Mutating an antibody Fv against an AraC/XylS-type helix-turn-helix protein

The target is an HTH araC/xylS-type domain-containing protein from Actinomycetes, a member of a family known for regulating transcription. Its site is a mostly helical surface where hydrophobic side chains lie among arginines, glutamines and threonines. The structures shown here, and everything concluded about binding, come from computation rather than measurement.

Target sequence: MVEAMHDNLGDSFTADDMARTAVFSKYHFIRLFRQTTGVTPGRFLAALRIQEAQRLLLATDLSVAEISQRVGYASVGTFSSRFKLRVGLSPSAYREQACSSGTA

Starting Fv: VH: DVQLVESGGGLVQPGGSRKLSCAASGFTFSEYNMHWVRQAPEMGLEWVAYIFDDGSETYYGDTVKGRFTISRDNPKNTLFLQMTSLRSEDTAMYYCARWEFTFTSIILALAYWGQGTSVTVSS VL: NIMLTQSPSSLAVSAGERVTMSCKSTQSLLLSQINKEFLAWYQQKPGQSPKLLIYWASNRASGVPDRFTGSGSGTDFTLTINSVQPEDLAVYYCHQTVNGRTFGGGTKLEIK

Predicted starting complex, target first:
């Protein structure tokens, strides 16, 4: 979850203001975000989730299920599949391979 | 290893044109946004232009807008900067640089730079 | 347009000393939508191309020694070198990418 988007809406707008400008605000945000970062907000969020998952897999002993929930996936199956697609290894294999490289 | 090699610089008269090239190797070029940055002699860095990985969008600094065109040939792993209406203030070392974003490494900065190619605009 | 002002413009220190240099922007560099500061620091040694040191205000790039520390938020940012080495002789540039893409004027570090 990108907390800044979530937090700022709560501070500055009424519910009616958000509803009236949501589509225009979203379009403007997407354009500026792409211009600044070179990627879409959705693709950026996916990358943030994968990076945080990699960090947690290496830095903690949390289960894959706990990590999945913590990084914002509704199911462990979806998380594991997306992680493997982006990283090239399942979450479990990623953790195991990094430990072997680090300790061997 | 990631390599970026600029070429095409040299001496040009005011009002002239020059096309710079940046040859990329050691990575999948078509997955990365690319930038040009320049540095006039004894001066600081100035961003010039950038182009999206698929070539779909381009952006320019105010000092070069309308005179310079950034482009890329993804099959040939090459970035270009077409410069026209050159002025003495365009005299600089021109660097190409890779904008860093992957799903496993979110940097959003210029992590790999070429060694530069020198352009001198002088009568 | 966001302007970056670096200070001091130059300084000279002895090896082993702690060095602090400043980058101040005319507007916040926080991209509020993702709660991140889009400020990077680059090192340029004499005769070389720039090298990324710090991104997102405080994250060290790969291979950068831990004596380099970035800090700050909003409009005020600092690069600190905890124990300067002779090879740290360079010009240091801050760079923002929130609106436009501007570099600071640089801070030249010399070793006595």
């Amino acid at each position: 979850m990108v907390e800044a988007m979530h937090d700022n809406l709560g501070d500055s707008f009424t519910a009616d203001d958000m509803a009236r400008t949501a589509v225009f605000s979203k379009y403007h945000f997407i354009r500026l975000f792409r211009q600044t970062t070179g990627v879409t907000p959705g693709r950026f969020l996916a990358a943030l989730r994968i990076q945080e998952a990699q960090r947690l897999l290496l830095a903690t002993d949390l289960s894959v299920a706990e990590i999945s929930q913590r990084v914002g996936y509704a199911s462990v199956g979806t998380f594991s599949s997306r992680f493997k697609l982006r990283v090239g290894l399942s979450p479990s294999a990623y953790r195991e391979q990094a430990c072997s490289s680090g300790t061997a | 290893d990631v390599q970026l090699v600029e070429s095409g610089g040299g001496l040009v008269q005011p009002g002239g044109s020059r096309k710079l090239s940046c040859a990329a190797s050691g990575f999948t070029f078509s997955e990365y946004n690319m930038h040009w940055v320049r540095q006039a002699p004894e001066m600081g860095l100035e961003w010039v232009a950038y182009i999206f990985d698929d070539g779909s969008e381009t952006y320019y600094g105010d000092t070069v807008k309308g005179r310079f065109t950034i482009s890329r040939d993804n099959p040939k792993n090459t970035l270009f900067l077409q410069m026209t209406s050159l002025r003495s203030e365009d005299t600089a070392m021109y660097y190409c640089a890779r904008w860093e974003f992957t799903f496993t490494s979110i940097i959003l900065a210029l992590a790999y730079w070429g060694q530069g190619t020198s352009v001198t605009v002088s009568s | 347009n966001i302007m970056l002002t670096q200070s001091p413009s130059s300084l000279a220190v002895s090896a082993g000393e702690r060095v602090t240099m400043s980058c101040k922007s005319t507007q916040s560099l926080l991209l509020s939508q993702i709660n991140k500061e889009f400020l990077a620091w680059y090192q340029q040694k004499p005769g070389q191309s720039p090298k990324l040191l710090i991104y997102w205000a405080s994250n060290r790039a790969s291979g950068v020694p831990d004596r380099f520390t970035g800090s700050g938020s909003g409009t005020d940012f600092t690069l600190t070198i905890n124990s300067v080495q002779p090879e740290d002789l360079a010009v240091y540039y801050c760079h923002q990418t929130v609106n436009g893409r501007t570099f600071g004027g640089g801070t030249k570090l010399e070793i006595k």

Numbering is sequential along each chain. Antibody residues are marked VH or VL, and unmarked residues belong to the target. At the start, CDR-H3 covers the surface around Phe44 and Ala47, CDR-H2 meets Arg34 and Gln35, and the VL loops reach Phe29, Phe33, Thr36 and Thr37. Each design is made from, and compared with, the best so far, called the template.

The first design, VL p.Asn35Lys, is predicted to be harmless but brings no gain. Neither asparagine nor lysine at this CDR-L1 position keeps a steady contact with the target, so the added charge apparently has no partner. The starting Fv remains the template.

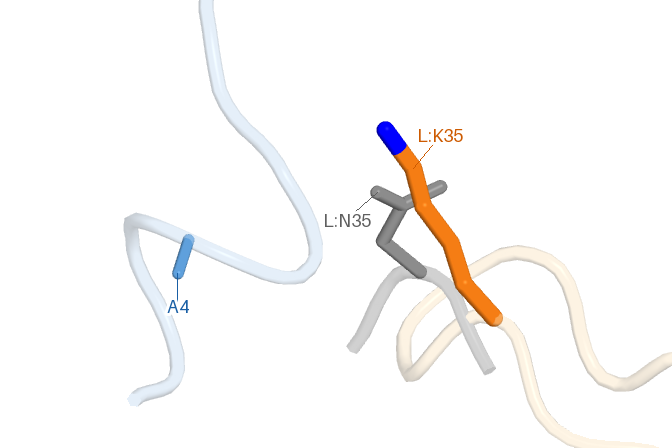
VL p.Asn35Lys near target Ala4, with the old side chain in gray, the new one in orange and the target in blue. The close-ups each come from a single predicted structure, whose polar contacts are dashed; the discussion ignores those that don't recur across predictions.

VH p.Phe101Tyr + VL p.Ser32Thr scores below the template. In CDR-H3, VH Phe101 rests against Val39, Arg43 and Ala47. Tyrosine keeps Val39 and Ala47 but meets Arg43 through a backbone hydrogen bond. VL residue 32 makes no lasting contact in either form. A hydroxyl may be costly in this largely nonpolar spot, though the two mutations are not separated.

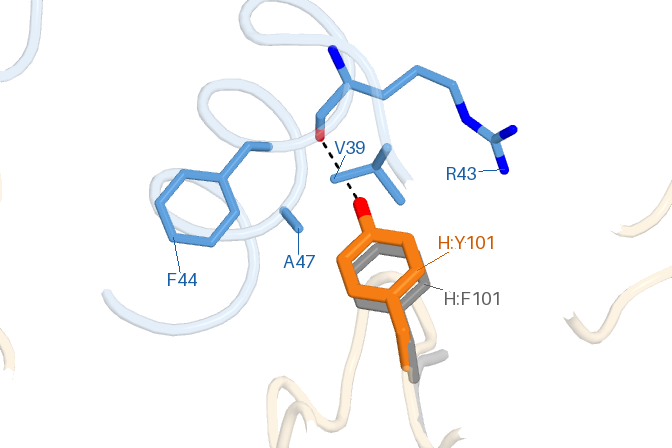
VH p.Phe101Tyr with target Val39, Arg43, Phe44 and Ala47.

VH p.Phe101Leu + VH p.Ser105His gives a large predicted loss. The model cannot place this Fv reliably, so its new contacts are unknown. The pair removes the aromatic ring beside Val39, Arg43 and Ala47 and enlarges a serine that only grazed Gln51. Either change could unsettle CDR-H3.

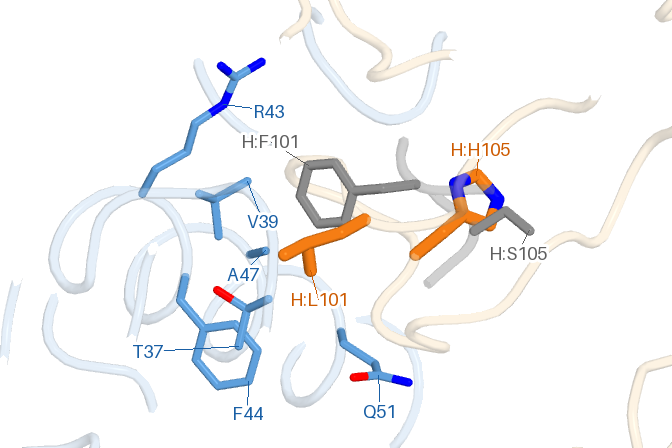
VH p.Phe101Leu + VH p.Ser105His with target Thr37, Val39, Arg43, Phe44, Ala47 and Gln51.

With VH p.Leu108Ile, predicted affinity is lower. Both isomers touch Thr37 and Phe44, and CDR-L1 even gains contacts with Met1 and Ala22, so the contacts do not explain the loss. Isoleucine branches next to the backbone, which may suit this part of CDR-H3 poorly.

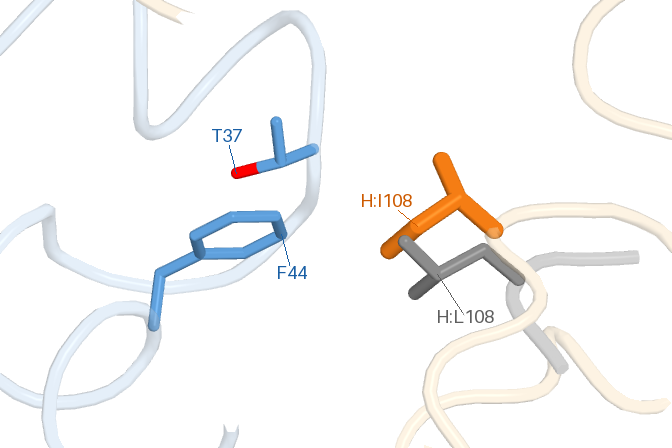
VH p.Leu108Ile with target Thr37 and Phe44.

The design VH p.Thr104Ile + VH p.Leu108Ala is far less likely to bind, by the model, and yields no dependable complex. In the template, VH Thr104 lies against Gln54 and Val87, while VH Leu108 covers Thr37 and Phe44. Alanine could leave a gap and isoleucine could crowd its neighbours, but their shares of the loss are unknown.

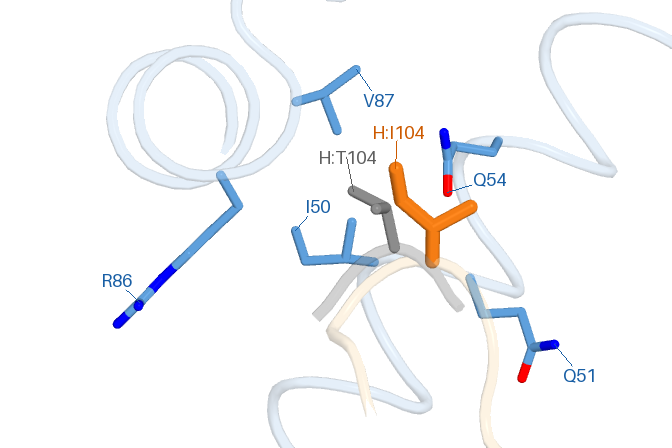
VH p.Thr104Ile with target Ile50, Gln51, Gln54, Arg86 and Val87.

VL p.Asn35Arg scores level with the template and is not kept. Arginine reaches Glu3, whereas asparagine had no steady partner. Taken with the lysine result, this suggests a peripheral position where positive charge earns little, even beside an acidic residue.

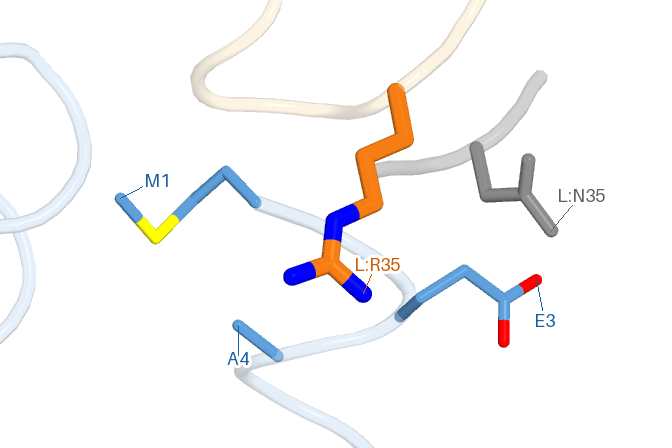
VL p.Asn35Arg with target Met1, Glu3 and Ala4.

VH p.Thr104Asp + VL p.Gln33Glu is predicted to be harmful. Aspartate loosens threonine's contact with Gln54 and Val87 and only brushes Arg86, forming no salt bridge. VL Glu33 stays against Phe29, as glutamine did. Each mutation puts a carboxylate near a hydrophobic side chain, where shedding water may go unrewarded.

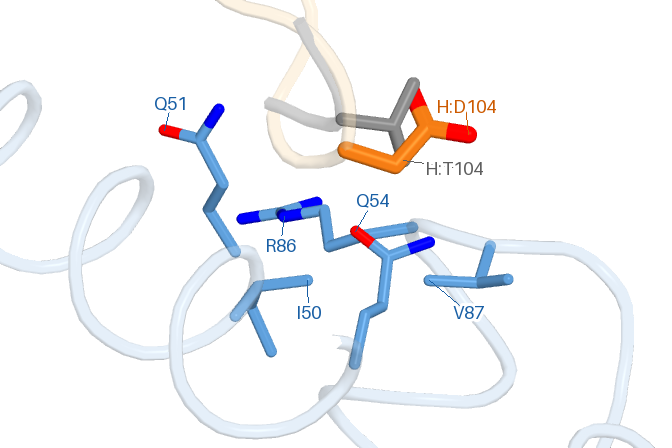
VH p.Thr104Asp with target Ile50, Gln51, Gln54, Arg86 and Val87.

Predicted affinity is essentially unchanged for VH p.Tyr50Trp + VH p.Thr104Arg. In CDR-H2, tryptophan replaces tyrosine's hydrogen bonds to the Arg34 and Gln35 backbone with contacts to Gln35 and Gly38. VH Arg104 keeps Val87, hydrogen-bonds to the Arg86 backbone and bonds to Gln51 through its own backbone. Both changes may be tolerated, or their effects may cancel. The template stays.

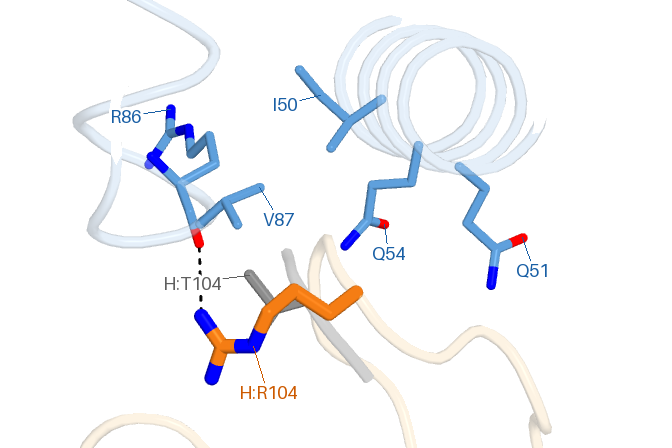
VH p.Thr104Arg with target Ile50, Gln51, Gln54, Arg86 and Val87.

A predicted loss follows VH p.Phe103Tyr + VH p.Ile106Arg. Tyrosine retains the contacts with Arg43, Ala46, Ala47 and Arg86, and its backbone bonds to Gln51. Arginine keeps isoleucine's neighbours, Phe44, Ala47, Leu48 and Gln51, and also hydrogen-bonds to Gln51. Elsewhere, CDR-L1 gains bonds to Met1 while VL Val98 loses its bond to Thr36. The new bonds may not repay the cost of bringing polar groups onto a hydrophobic surface.

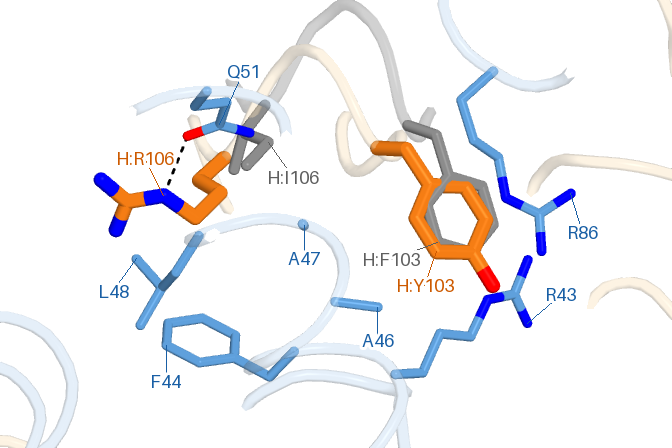
VH p.Phe103Tyr + VH p.Ile106Arg with target Arg43, Phe44, Ala46, Ala47, Leu48, Gln51 and Arg86.

VH p.Phe101Leu + VH p.Ile106Val scores below the template. Leucine keeps Val39 but lets go of Arg43 and Ala47. Valine still touches Phe44, Ala47 and Leu48, and now meets Gln51 through its backbone. VH Phe103 also loses Ala46 and Ala47, although VH Thr104 gains Ile50 and Arg86. The smaller side chains probably cover this helix less fully.

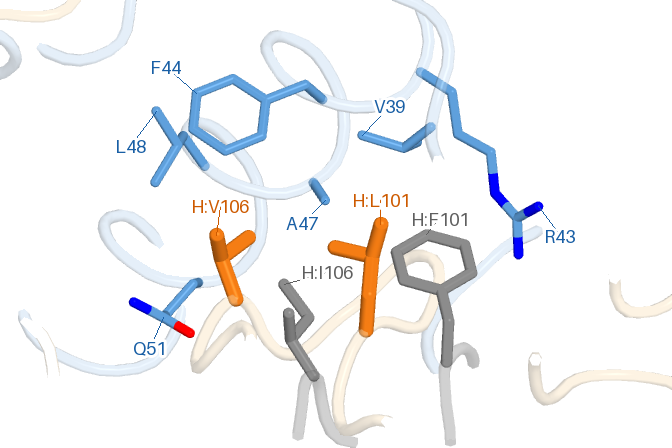
VH p.Phe101Leu + VH p.Ile106Val with target Val39, Arg43, Phe44, Ala47, Leu48 and Gln51.

VH p.Glu57Val + VH p.Ser105Gln gives a predicted gain. Valine gives up the CDR-H2 salt bridge to Arg34 and hardly reaches that residue, while glutamine, like serine, only skims Gln51. VL Leu31 picks up Thr36. These contacts offer no clear reason for the gain, although exposed salt bridges are often worth little because water competes for both charges. This design becomes the template.

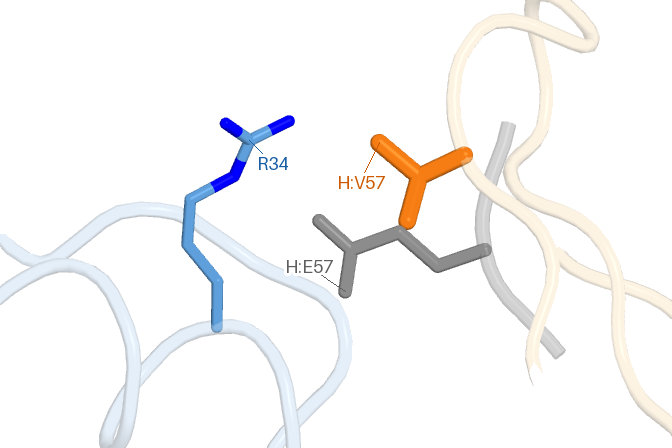
VH p.Glu57Val with target Arg34.

VH p.Asn33Lys + VH p.Ile106Asp scores far below the new template, and its placement on the target is uncertain. In CDR-H1, VH Asn33 had bonded to the Gly38 backbone, an arrangement that a long lysine may not reproduce. Aspartate brings a charge to where isoleucine met Phe44, Ala47 and Leu48. Either could be responsible.

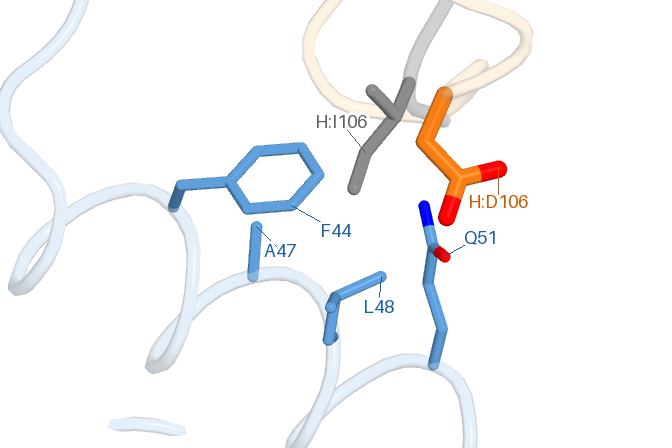
VH p.Ile106Asp with target Phe44, Ala47, Leu48 and Gln51.

With VL p.Leu31Phe, the Fv is more likely to bind, by the model. In the template, this CDR-L1 leucine touches Thr36. Phenylalanine spans Phe33, Thr36 and Thr37, and VL Gln33 gains contact with Phe33 too. As the only mutation, it takes the credit, probably because its broad ring covers more nonpolar surface. It joins the template.

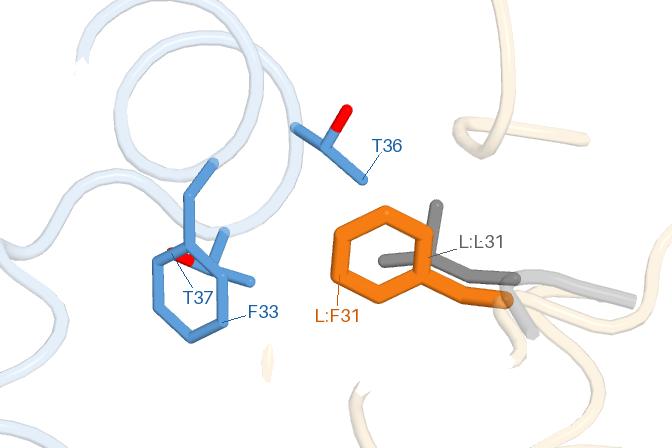
VL p.Leu31Phe with target Phe33, Thr36 and Thr37.

Predicted affinity is lower for VH p.Tyr59Ile + VH p.Thr104Trp. Isoleucine keeps tyrosine's contact with Gln35, but tryptophan leaves Gln54 and Val87 for Arg86. VH Phe101 loses Phe44 and VH Tyr50 loses its bond to Arg34, while VL Phe31 gains Leu32. The rigid indole may shift CDR-H3 in a way that flexible arginine did not, though neither mutation is tested alone.

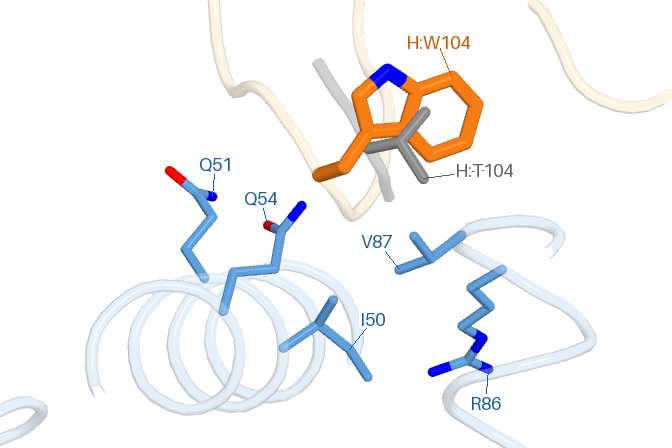
VH p.Thr104Trp with target Ile50, Gln51, Gln54, Arg86 and Val87.

VH p.Tyr50Glu + VH p.Thr102Arg is predicted to be helpful. Glutamate abandons tyrosine's bonds to the Arg34 and Gln35 backbone and finds no steady partner. In CDR-H3, arginine approaches Ala47 and Gln51 as lightly as threonine did. The contacts leave the gain unexplained, and both mutations pass into the template together.

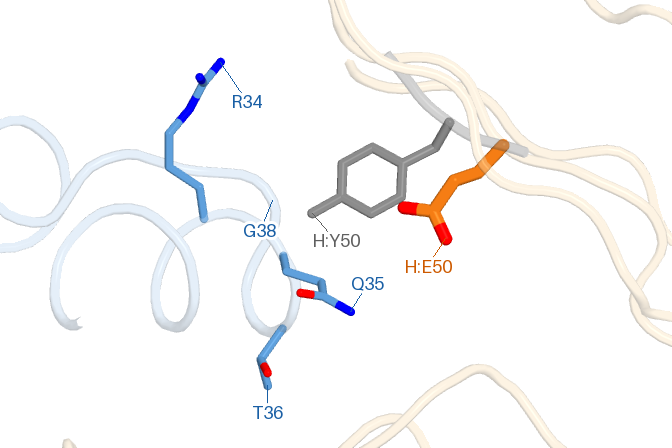
VH p.Tyr50Glu with target Arg34, Gln35, Thr36 and Gly38.

VH p.Leu108Phe brings neither a predicted gain nor a loss, and is not kept. Leucine in this template touches Thr37. Phenylalanine adds Val39 and Phe44, but VH Ile106 loses Leu48, so the benefit may be offset. The position seems to accept a larger side chain more readily than isoleucine's early branch.

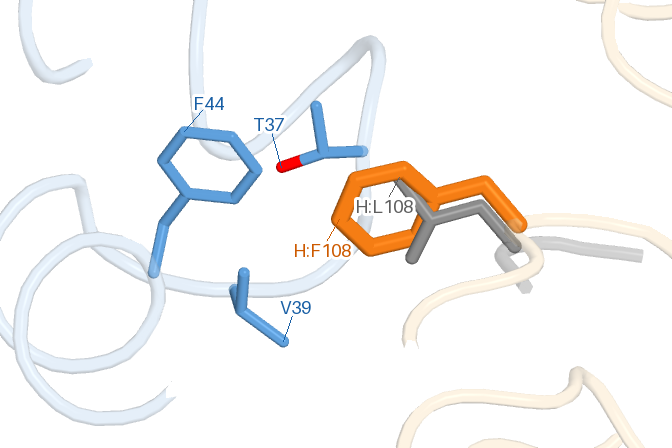
VH p.Leu108Phe with target Thr37, Val39 and Phe44.

VH p.Tyr59Glu is predicted to be neutral. Tyrosine leans against Gln35 in the template, whereas glutamate scarcely meets it, which suggests that this CDR-H2 contact contributes little. The template is unchanged.

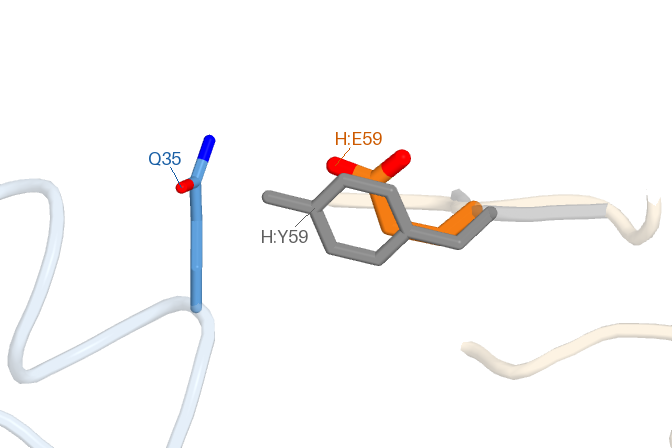
VH p.Tyr59Glu with target Gln35.

The best design overall carries VH p.Tyr50Glu + VH p.Glu57Val + VH p.Thr102Arg + VH p.Ser105Gln + VL p.Leu31Phe. It scores far above the starting Fv, and its modelled interface is confident.

Final Fv: VH: DVQLVESGGGLVQPGGSRKLSCAASGFTFSEYNMHWVRQAPEMGLEWVAEIFDDGSVTYYGDTVKGRFTISRDNPKNTLFLQMTSLRSEDTAMYYCARWEFRFTQIILALAYWGQGTSVTVSS VL: NIMLTQSPSSLAVSAGERVTMSCKSTQSLLFSQINKEFLAWYQQKPGQSPKLLIYWASNRASGVPDRFTGSGSGTDFTLTINSVQPEDLAVYYCHQTVNGRTFGGGTKLEIK

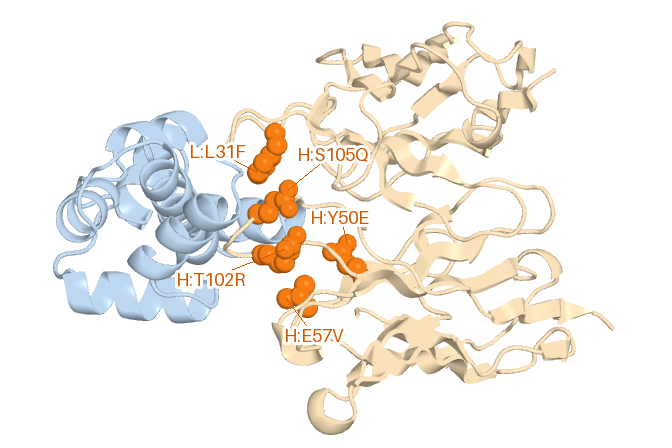
The whole final complex, with the target in pale blue, the Fv in pale orange and the side chains that differ from the start as orange spheres.

For this target, the predictions favor a hydrophobic CDR-H3 over the surface from Val39 to Leu48. That means phenylalanine at VH 101 and 103, isoleucine at VH 106, and leucine or phenylalanine at VH 108, with threonine at VH 104 beside Gln54 and Val87. They also favor an aromatic ring at VL 31, over Phe33, Thr36 and Thr37, the one gain traced to a single mutation. Hydrogen bonds from VH Asn33, VH Trp99, VL Val98 and VL Arg101 to the stretch from Gln35 to Gly38 persist in the final model, though their worth is not isolated.

The modelled interface can do without the Arg34 salt bridge and the bonds made by VH Tyr50, and it tolerates substitutions at VL 35 and VH 59. The predictions argue against isoleucine at VH 108 and, on evidence from paired mutations, against smaller or more polar replacements for the hydrophobic CDR-H3 residues, especially a charge at VH 106, and against aspartate, isoleucine or tryptophan at VH 104. They favor well-fitted nonpolar coverage over simply adding hydrogen bonds.